Researcher: The target is the copper chaperone PCu(A)C from Sphingomonas, possibly just one domain of it, and the binder is an 89-residue minibinder.

Target sequence: MTMRCGIWCRLSALAAAALLAGCDGGSGQPRAEGAWVRLPAVAGRPAAAYVTLRGGREAVKLKTMQVPAARRVELHRSMSDGGMMSMTPIDRIDVPAGGTVSLEPGGMHAMLFDLDPALKAGGTTRMTLMFDRAPAIELEATLVAPGGAKPE

Starting binder: MKYILLYNVTEKKVENFAALEGVPEEAYKAFAIERAFFSLPEFVGKKFKIKEIEKPGLYLKIGYRAIRAWEIIDVENPENDYIVFILED

Structure prediction before any mutation:
Amino acid sequence: MTMRCGIWCRLSALAAAALLAGCDGGSGQPRAEGAWVRLPAVAGRPAAAYVTLRGGREAVKLKTMQVPAARRVELHRSMSDGGMMSMTPIDRIDVPAGGTVSLEPGGMHAMLFDLDPALKAGGTTRMTLMFDRAPAIELEATLVAPGGAKPE
Amino acid sequence: MKYILLYNVTEKKVENFAALEGVPEEAYKAFAIERAFFSLPEFVGKKFKIKEIEKPGLYLKIGYRAIRAWEIIDVENPENDYIVFILED
């Protein structure tokens, strides 16, 4: 009779890791990650805010972003056609069930007006995302220098 | 070291200037467009003609070398005329 790797320790470790990886939303609600703000090069000009949205069990719409350190936040989308460029306000961002939607340079973004000038690159600021049919999400956005790239 | 500079052609002044940090060359155009729009929030909802300048070094003589540049002109108000430079010291 050979003791054939009936060693149960390996079994337990793999099962635990798999279960943890499957607990991504529990509630089936949307999630947000990778929030960051590029600070303005000149005080009084708008800052740019970005974030990645992950859909939950149901499709939702992001209706409002609030950044307490800014007086006003507006959502916009960049559009390009034949060497022509425009940036238009949008009043919502659709997040498909199970999908991923990113606000990123050259696409959708938030303009932050009158951002608190005491904010410094390397710090963070609070961002709140409000949806039509899901609980609000609050997260920290990483502040980057005016010439800085997206944080790692 | 590389930099990004927004120049107001009509008013003949530098609107902003910042060092680039970790921005890859493939992203220079997208970054230049973002810089212009966030310096000109009153242009939201307007159309711009965007054209890369073939010889950008002819535009600046301030101790920097212009390696890329784009002219950005409001289609409906051509006096809203800007150039965004990528510079190298």

Where does the binder sit?

Modeller: Across the target's strands and neighbouring loops. The binder's first helix covers a surface including target Arg38, Ala48, Tyr50, His109 and Met111. Its third strand pairs with the target backbone around Met85, and a loop after its second strand follows target Gly147 to Ala149. Every structure here is computed, and every binding outcome is judged from those models rather than measured.

Researcher: The first round combines N16S, L20K, F31M and E34Y. Should I worry about predicted binding?

Modeller: Yes, it is predicted to be far worse, and the binder cannot be placed reliably. In the starting binder, strand residue Asn16 rests against target Ala41, loop residue Leu20 grazes Gly147, and helix residue Phe31 lies against Arg38 and Gly147. Nearby Glu34 forms a salt bridge with target Arg38 and a hydrogen bond with Tyr50. Tyrosine cannot supply that charge, a plausible cause, though the mutations are not separated. The starting design remains the current lead.

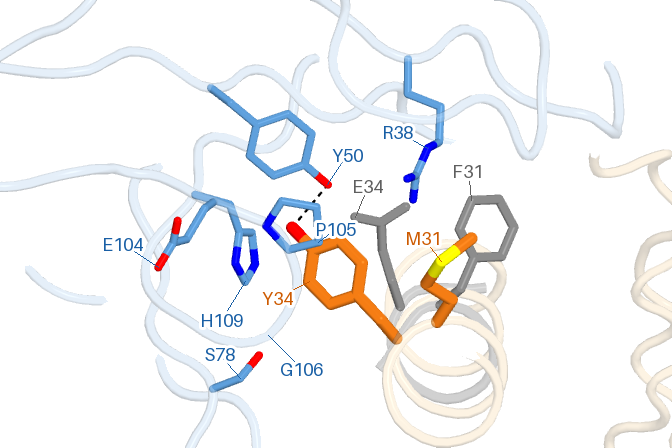
E34Y and F31M near target Arg38, Tyr50 and Pro105, with old side chains gray, new ones orange and target residues blue. The close-ups each come from a single predicted structure, whose polar contacts are dashed; the description keeps to bonds found in a majority of the models.

Researcher: Would I50L count as affinity-maturing in the models?

Modeller: Yes, predicted affinity rises sharply, and this becomes the current lead. In the binder's third strand, Leu50 keeps isoleucine's backbone hydrogen bond to target Gly83 and its contact with Met85. Elsewhere, binder Asn16 gains contact with target Val42, Ala30 with Pro105, and Glu34 nestles against Arg38, while Glu15 loses its salt bridge to Arg45. Moving the side chain's branch outward may let the binder settle better, but the local contacts do not explain so large a gain.

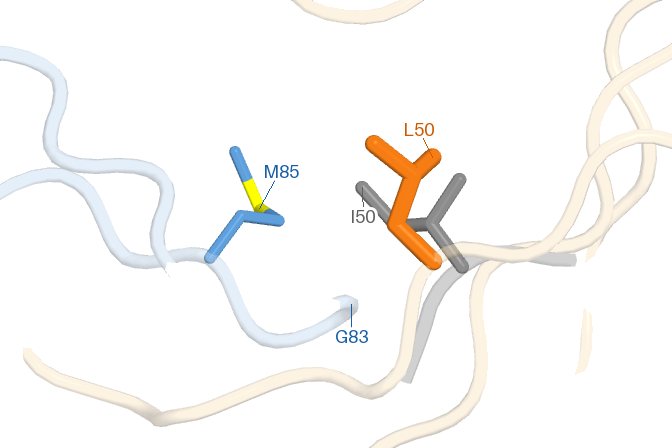
I50L beside target Gly83 and Met85.

Researcher: Is V23I likely to reinforce the interaction?

Modeller: No, it is likely to undermine it badly. This binder loop position touches target Ala149 with either side chain. However, binder Asn16 loses target Ala41 and Val42, Ala30 loses Pro105, and Arg35 approaches the similarly charged Arg38, although the Glu15 salt bridge returns. The extra carbon may shift the binder's seating in this setting. Val23 stays.

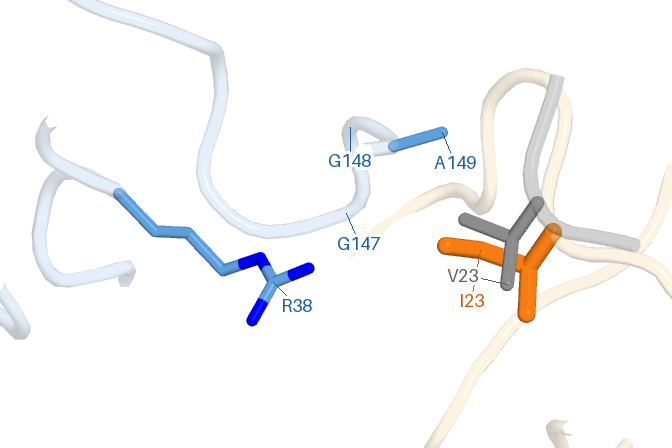
V23I with target Arg38 and Gly147 to Ala149.

Researcher: Does N16A compromise predicted binding relative to the current lead?

Modeller: Yes, the predicted loss is large. Binder Asn16, in the second strand, sits against target Ala41 and Val42, which alanine hardly reaches. Binder Ala30 also loses target Pro105. The shorter side chain probably leaves this edge of the interface unsupported, so Asn16 stays.

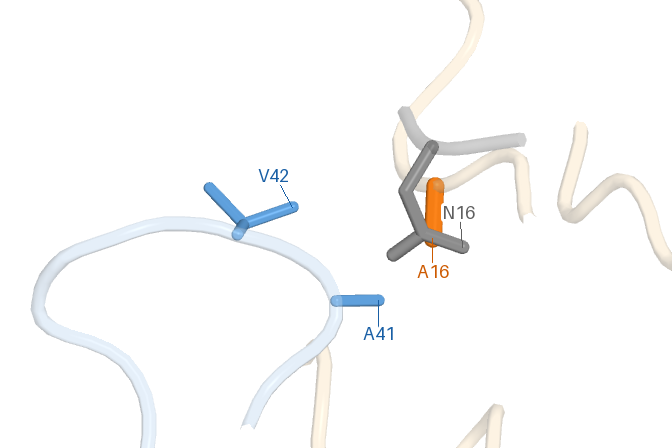
N16A next to target Ala41 and Val42.

Researcher: Would E21H hurt the binder's modelled grip?

Modeller: Yes, it is expected to weaken it greatly. This binder loop residue bonds through its backbone to target Gly147 and Ala149, and histidine preserves that. Binder Asn16 and Ala30 again lose their target partners, but why replacing an acid with this ring should cause that is unclear. Glu21 stays.

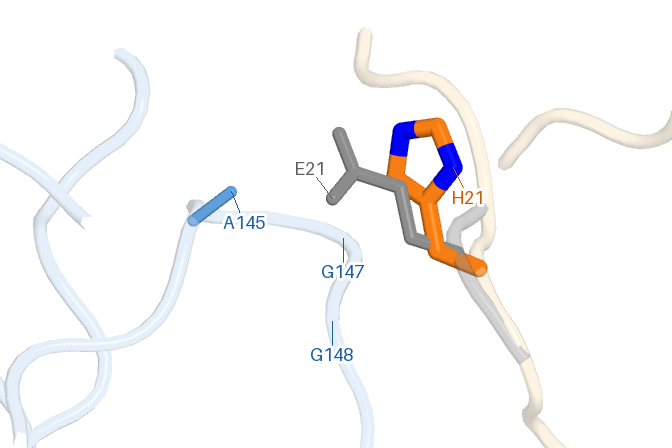
E21H near target Ala145, Gly147 and Gly148.

Researcher: Should I be concerned about F38M?

Modeller: No, predicted binding is about the same. From the binder's helix, Phe38 contacts target Pro46, Ala47, Ala48, Met87, His109 and Met111. Methionine retains only Ala48, His109 and Met111, so a flexible hydrophobic chain seems sufficient for this largely nonpolar patch. Without a gain, the current lead keeps phenylalanine.

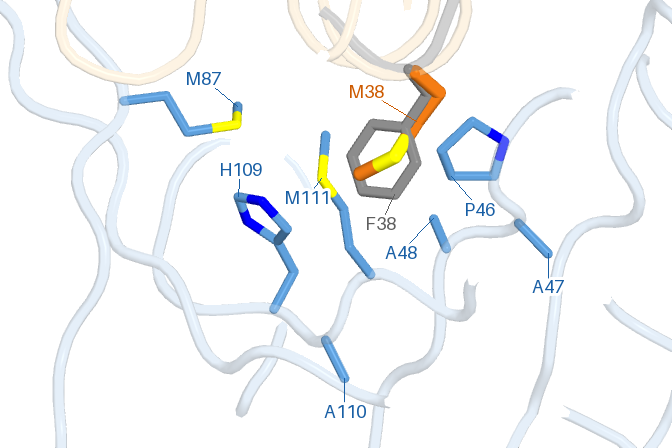
F38M among target Pro46, Ala48, Met87, His109 and Met111.

Researcher: Would L20Y, E34K, F38M and L50D together mature predicted affinity?

Modeller: No, they are predicted to erode it severely, leaving no dependable binding arrangement. Binder Lys34 reverses the charge facing target Arg38, Asp50 puts an acid where leucine meets Met85, and Tyr20 enlarges a loop residue that skims Gly147. F38M is tolerated alone, so suspicion falls on the others. None is kept.

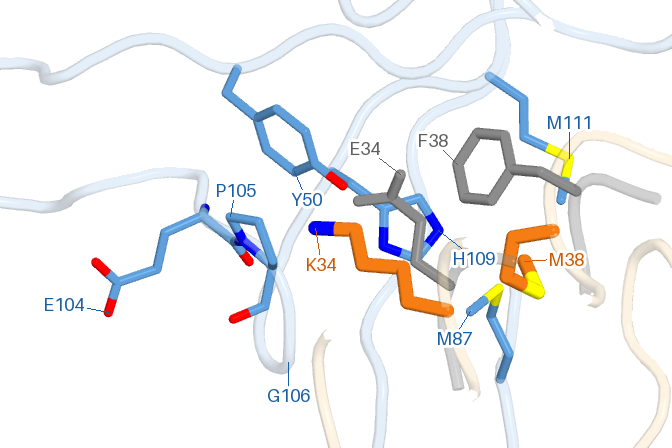
F38M and E34K laid onto the earlier design's pose, near target Tyr50, Met87, His109 and Met111.

Researcher: Is E34K alone likely to strengthen the interaction?

Modeller: No, it is likely to weaken it drastically, again with no trustworthy placement. Binder Glu34 fits against target Arg38, Ala48 and Tyr50, pairing with the arginine's charge and hydrogen bonding to the tyrosine. Lysine would remove that attraction and probably repel Arg38. This mutation could account for the previous round by itself, and Glu34 stays.

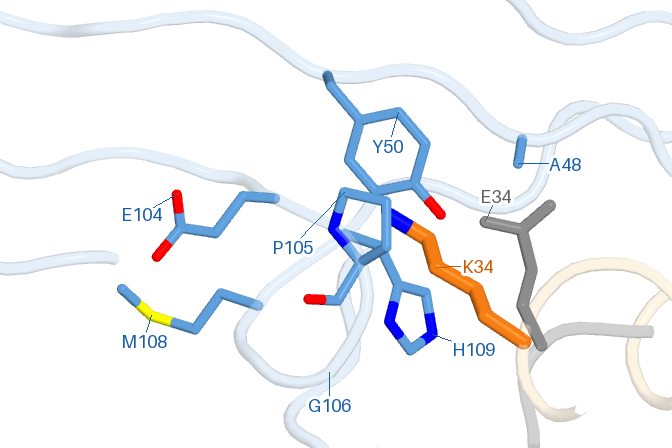
E34K laid onto the earlier design's pose, near target Ala48, Tyr50 and Pro105.

Researcher: Do N16L, G22V, A30Y and F38M set predicted binding back from the current lead?

Modeller: Yes, a long way in the prediction. Binder Leu16 loses target Val42 and only brushes Ala41. In the loop, Val22 gives up glycine's faint contact with Ala149, and its neighbours Glu21 and Val23 lose that residue too. In the helix, Tyr30 keeps target Pro105, adding a hydrogen bond to its backbone and contact with Gly106, while Met38 covers less than phenylalanine. Valine may distort a loop that needs glycine's flexibility, but that is not isolated. The current lead stands.

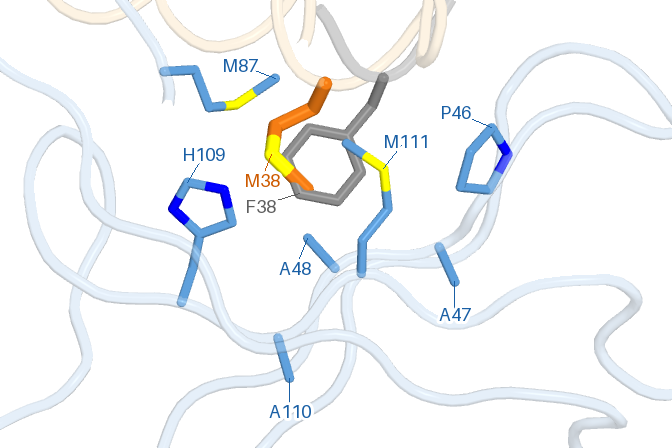
F38M with target Ala48, Met87, His109 and Met111.

Researcher: Would E15D, E21I, F38M and F48W loosen the modelled grip?

Modeller: Yes, it is expected to loosen considerably. Binder Asp15, in the second strand, is as marginal to the interface as glutamate. Ile21 keeps the loop's backbone bonds, and Met38 again covers less. In the third strand, Trp48 keeps its backbone bond to target Met85 but loses phenylalanine's packing there. Binder Asn16 and Ala30 lose their partners, as with E21H, so replacing Glu21 may contribute. Nothing carries forward.

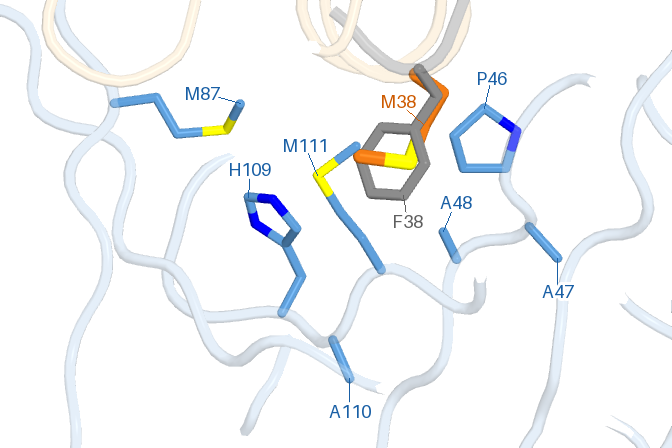
F38M near target Pro46, Ala48, His109 and Met111.

Researcher: Is there reason to worry about V23I, F31L, S39T and I72F together?

Modeller: No, they are predicted to enhance binding, and this becomes the current lead. Binder Ile23 now reaches target Gly147 as well as Ala149, and Leu20 settles against Gly147. In the helix, Leu31 keeps target Arg38 but gives up Gly147, while Thr39 preserves serine's backbone hydrogen bond with Arg45. Position 72, in the fourth strand, stays off the interface. Binder Asn16 loses target Ala41, and Arg35 nears Arg38. Since V23I fares badly alone, its neighbours evidently matter. Perhaps the smaller Leu31 makes room for it, though no mutation can take individual credit.

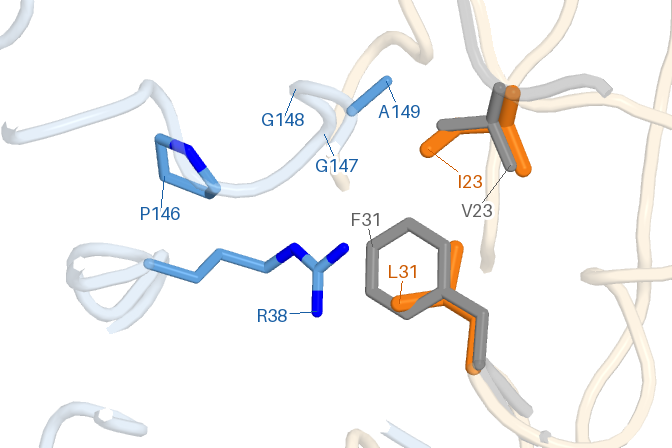
V23I and F31L beside target Arg38, Gly147 and Ala149.

Researcher: Do the models make R35Q, F37W, F38E and L50W an affinity-maturing set?

Modeller: No, predicted affinity falls steeply. In the binder's helix, Gln35 removes the like charge near target Arg38 but loses the hydrogen bond to Pro146's backbone. Glu38 leaves most of the hydrophobic patch, keeping His109 and turning to Tyr50, Pro105 and Gly106. Trp37 adds contact with target Ser86, and Trp50 spreads over Gly83 and Met84. Leaving that patch uncovered is a plausible cost that the added contacts fail to repay. The current lead is unchanged.

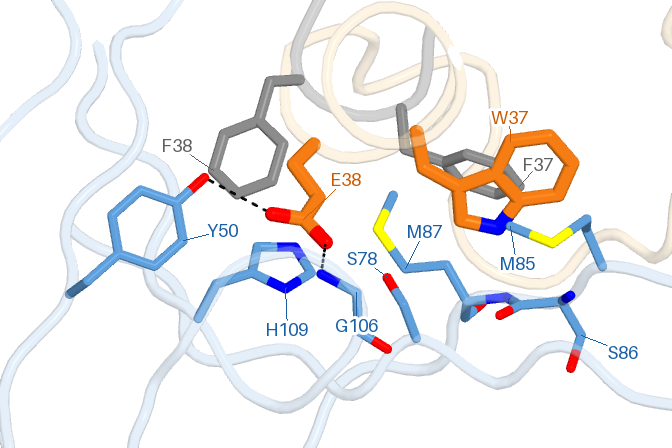
F38E and F37W near target Tyr50, Met85, Met87 and His109, with the old binder laid onto the new pose.

Researcher: Is K49H likely to reinforce the interaction?

Modeller: No, it is likely to leave it much as it is. In the binder's third strand, Lys49 only skims target Gly83 and Met84, whereas histidine rests against Met84. That peripheral contact apparently adds little, and lysine stays.

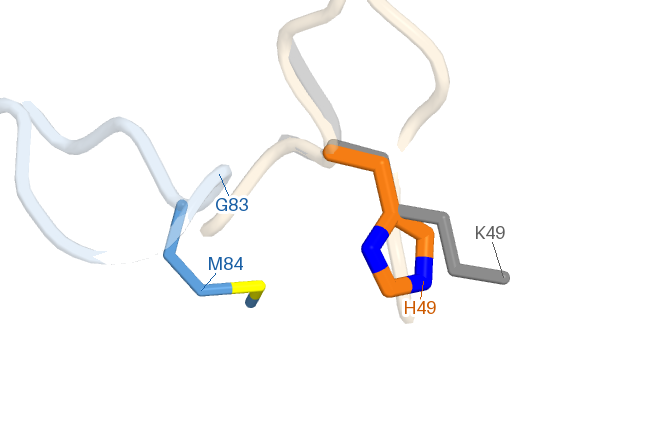
K49H beside target Gly83 and Met84.

Researcher: Do N16I, K29S, A30Y and V75M compromise predicted binding against the current lead?

Modeller: Yes, the modelled loss is substantial. Binder Ile16 touches target Ala41 as well as Val42, Tyr30 adds Gly106 to Pro105, and loop residue Met75 keeps valine's contact with Met84. In the helix, Ser29 drops a faint contact with target Ser80, and Arg35 loses its bond to Pro146. The contacts offer no clear explanation, although round nine also replaces Asn16 and introduces Tyr30. The set is dropped.

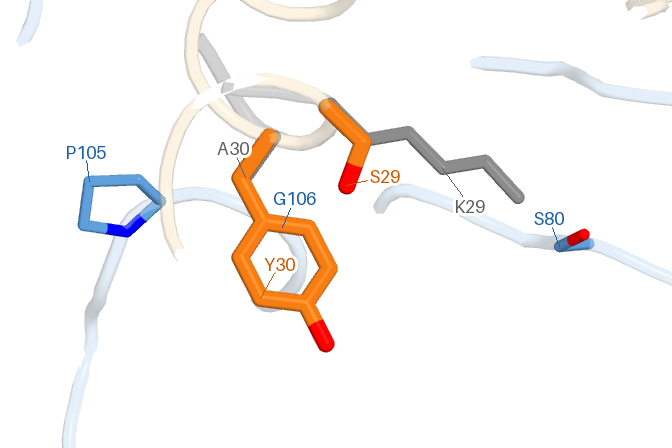
A30Y and K29S near target Ser80, Pro105 and Gly106.

Researcher: Would K47M hurt the predicted grip?

Modeller: No, binding is expected to hold steady. In the loop before the binder's third strand, methionine keeps lysine's contact with target Met84 and adds Ser86, while binder Val75 loses Met84. Both side chains offer a long nonpolar stretch, which may be all this spot needs. Lys47 stays.

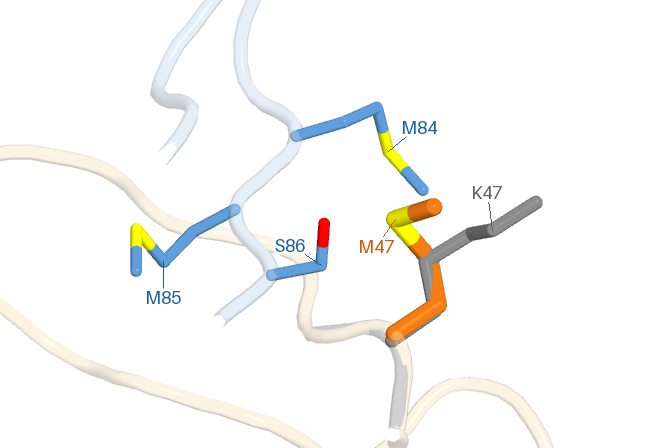
K47M alongside target Met84, Met85 and Ser86.

Researcher: Should L20Q worry me?

Modeller: Yes, binding is predicted to worsen greatly. Binder Gln20 keeps leucine's contact with target Gly147 and adds a hydrogen bond to its backbone. But binder Glu21 loses its bond to Ala149, and Ile23 loses both Gly147 and Ala149. Leucine probably helps hold this loop in shape, so it stays.

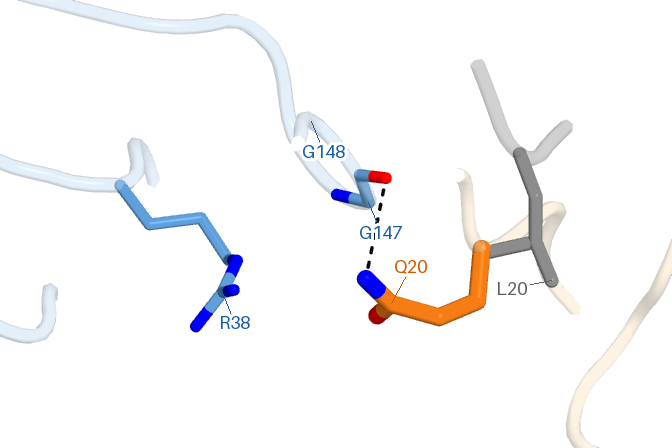
L20Q near target Arg38, Gly147 and Gly148.

Researcher: Which design comes out best overall?

Modeller: The one from round eleven, carrying V23I, F31L, S39T, I50L and I72F. It is predicted to bind far better than the start, with a confidently modelled interface.

Final binder: MKYILLYNVTEKKVENFAALEGIPEEAYKALAIERAFFTLPEFVGKKFKLKEIEKPGLYLKIGYRAIRAWEFIDVENPENDYIVFILED

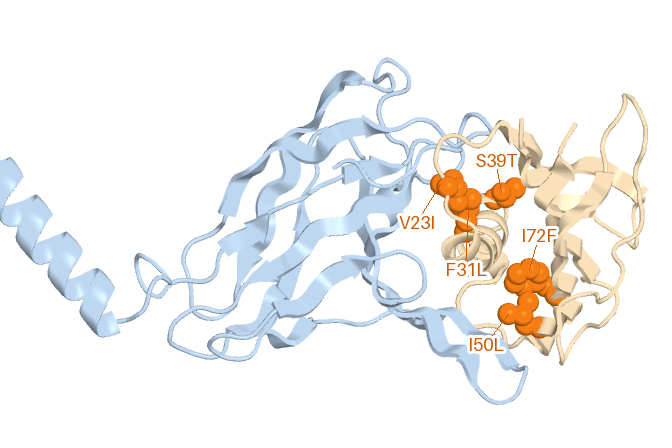
The whole final complex, with the target pale blue, the binder pale orange and side chains that differ from the start as orange spheres.

Researcher: What does this target want from a binder?

Modeller: The predictions favor a helix that presents Glu34 to target Arg38 and Tyr50, and a sizeable hydrophobic residue at binder position 38, phenylalanine or methionine, over Ala48, His109 and Met111. They favor backbone pairing from binder Gly45, Phe48 and Leu50 to target Met87, Met85 and Gly83, with leucine preferred to isoleucine at 50. They also favor Asn16 beside target Val42, and Leu20 and Glu21 in the loop along Gly147 to Ala149. Ile23 is favored only in the company of Leu31, Thr39 and Phe72, while binder positions 47 and 49 tolerate the swaps tried.

The predictions argue against lysine at binder position 34, alanine at 16, glutamine at 20 and histidine at 21, and less certainly against an acid at 38 or tyrosine at 30. They favor keeping the whole interface seated over adding a local contact at its expense.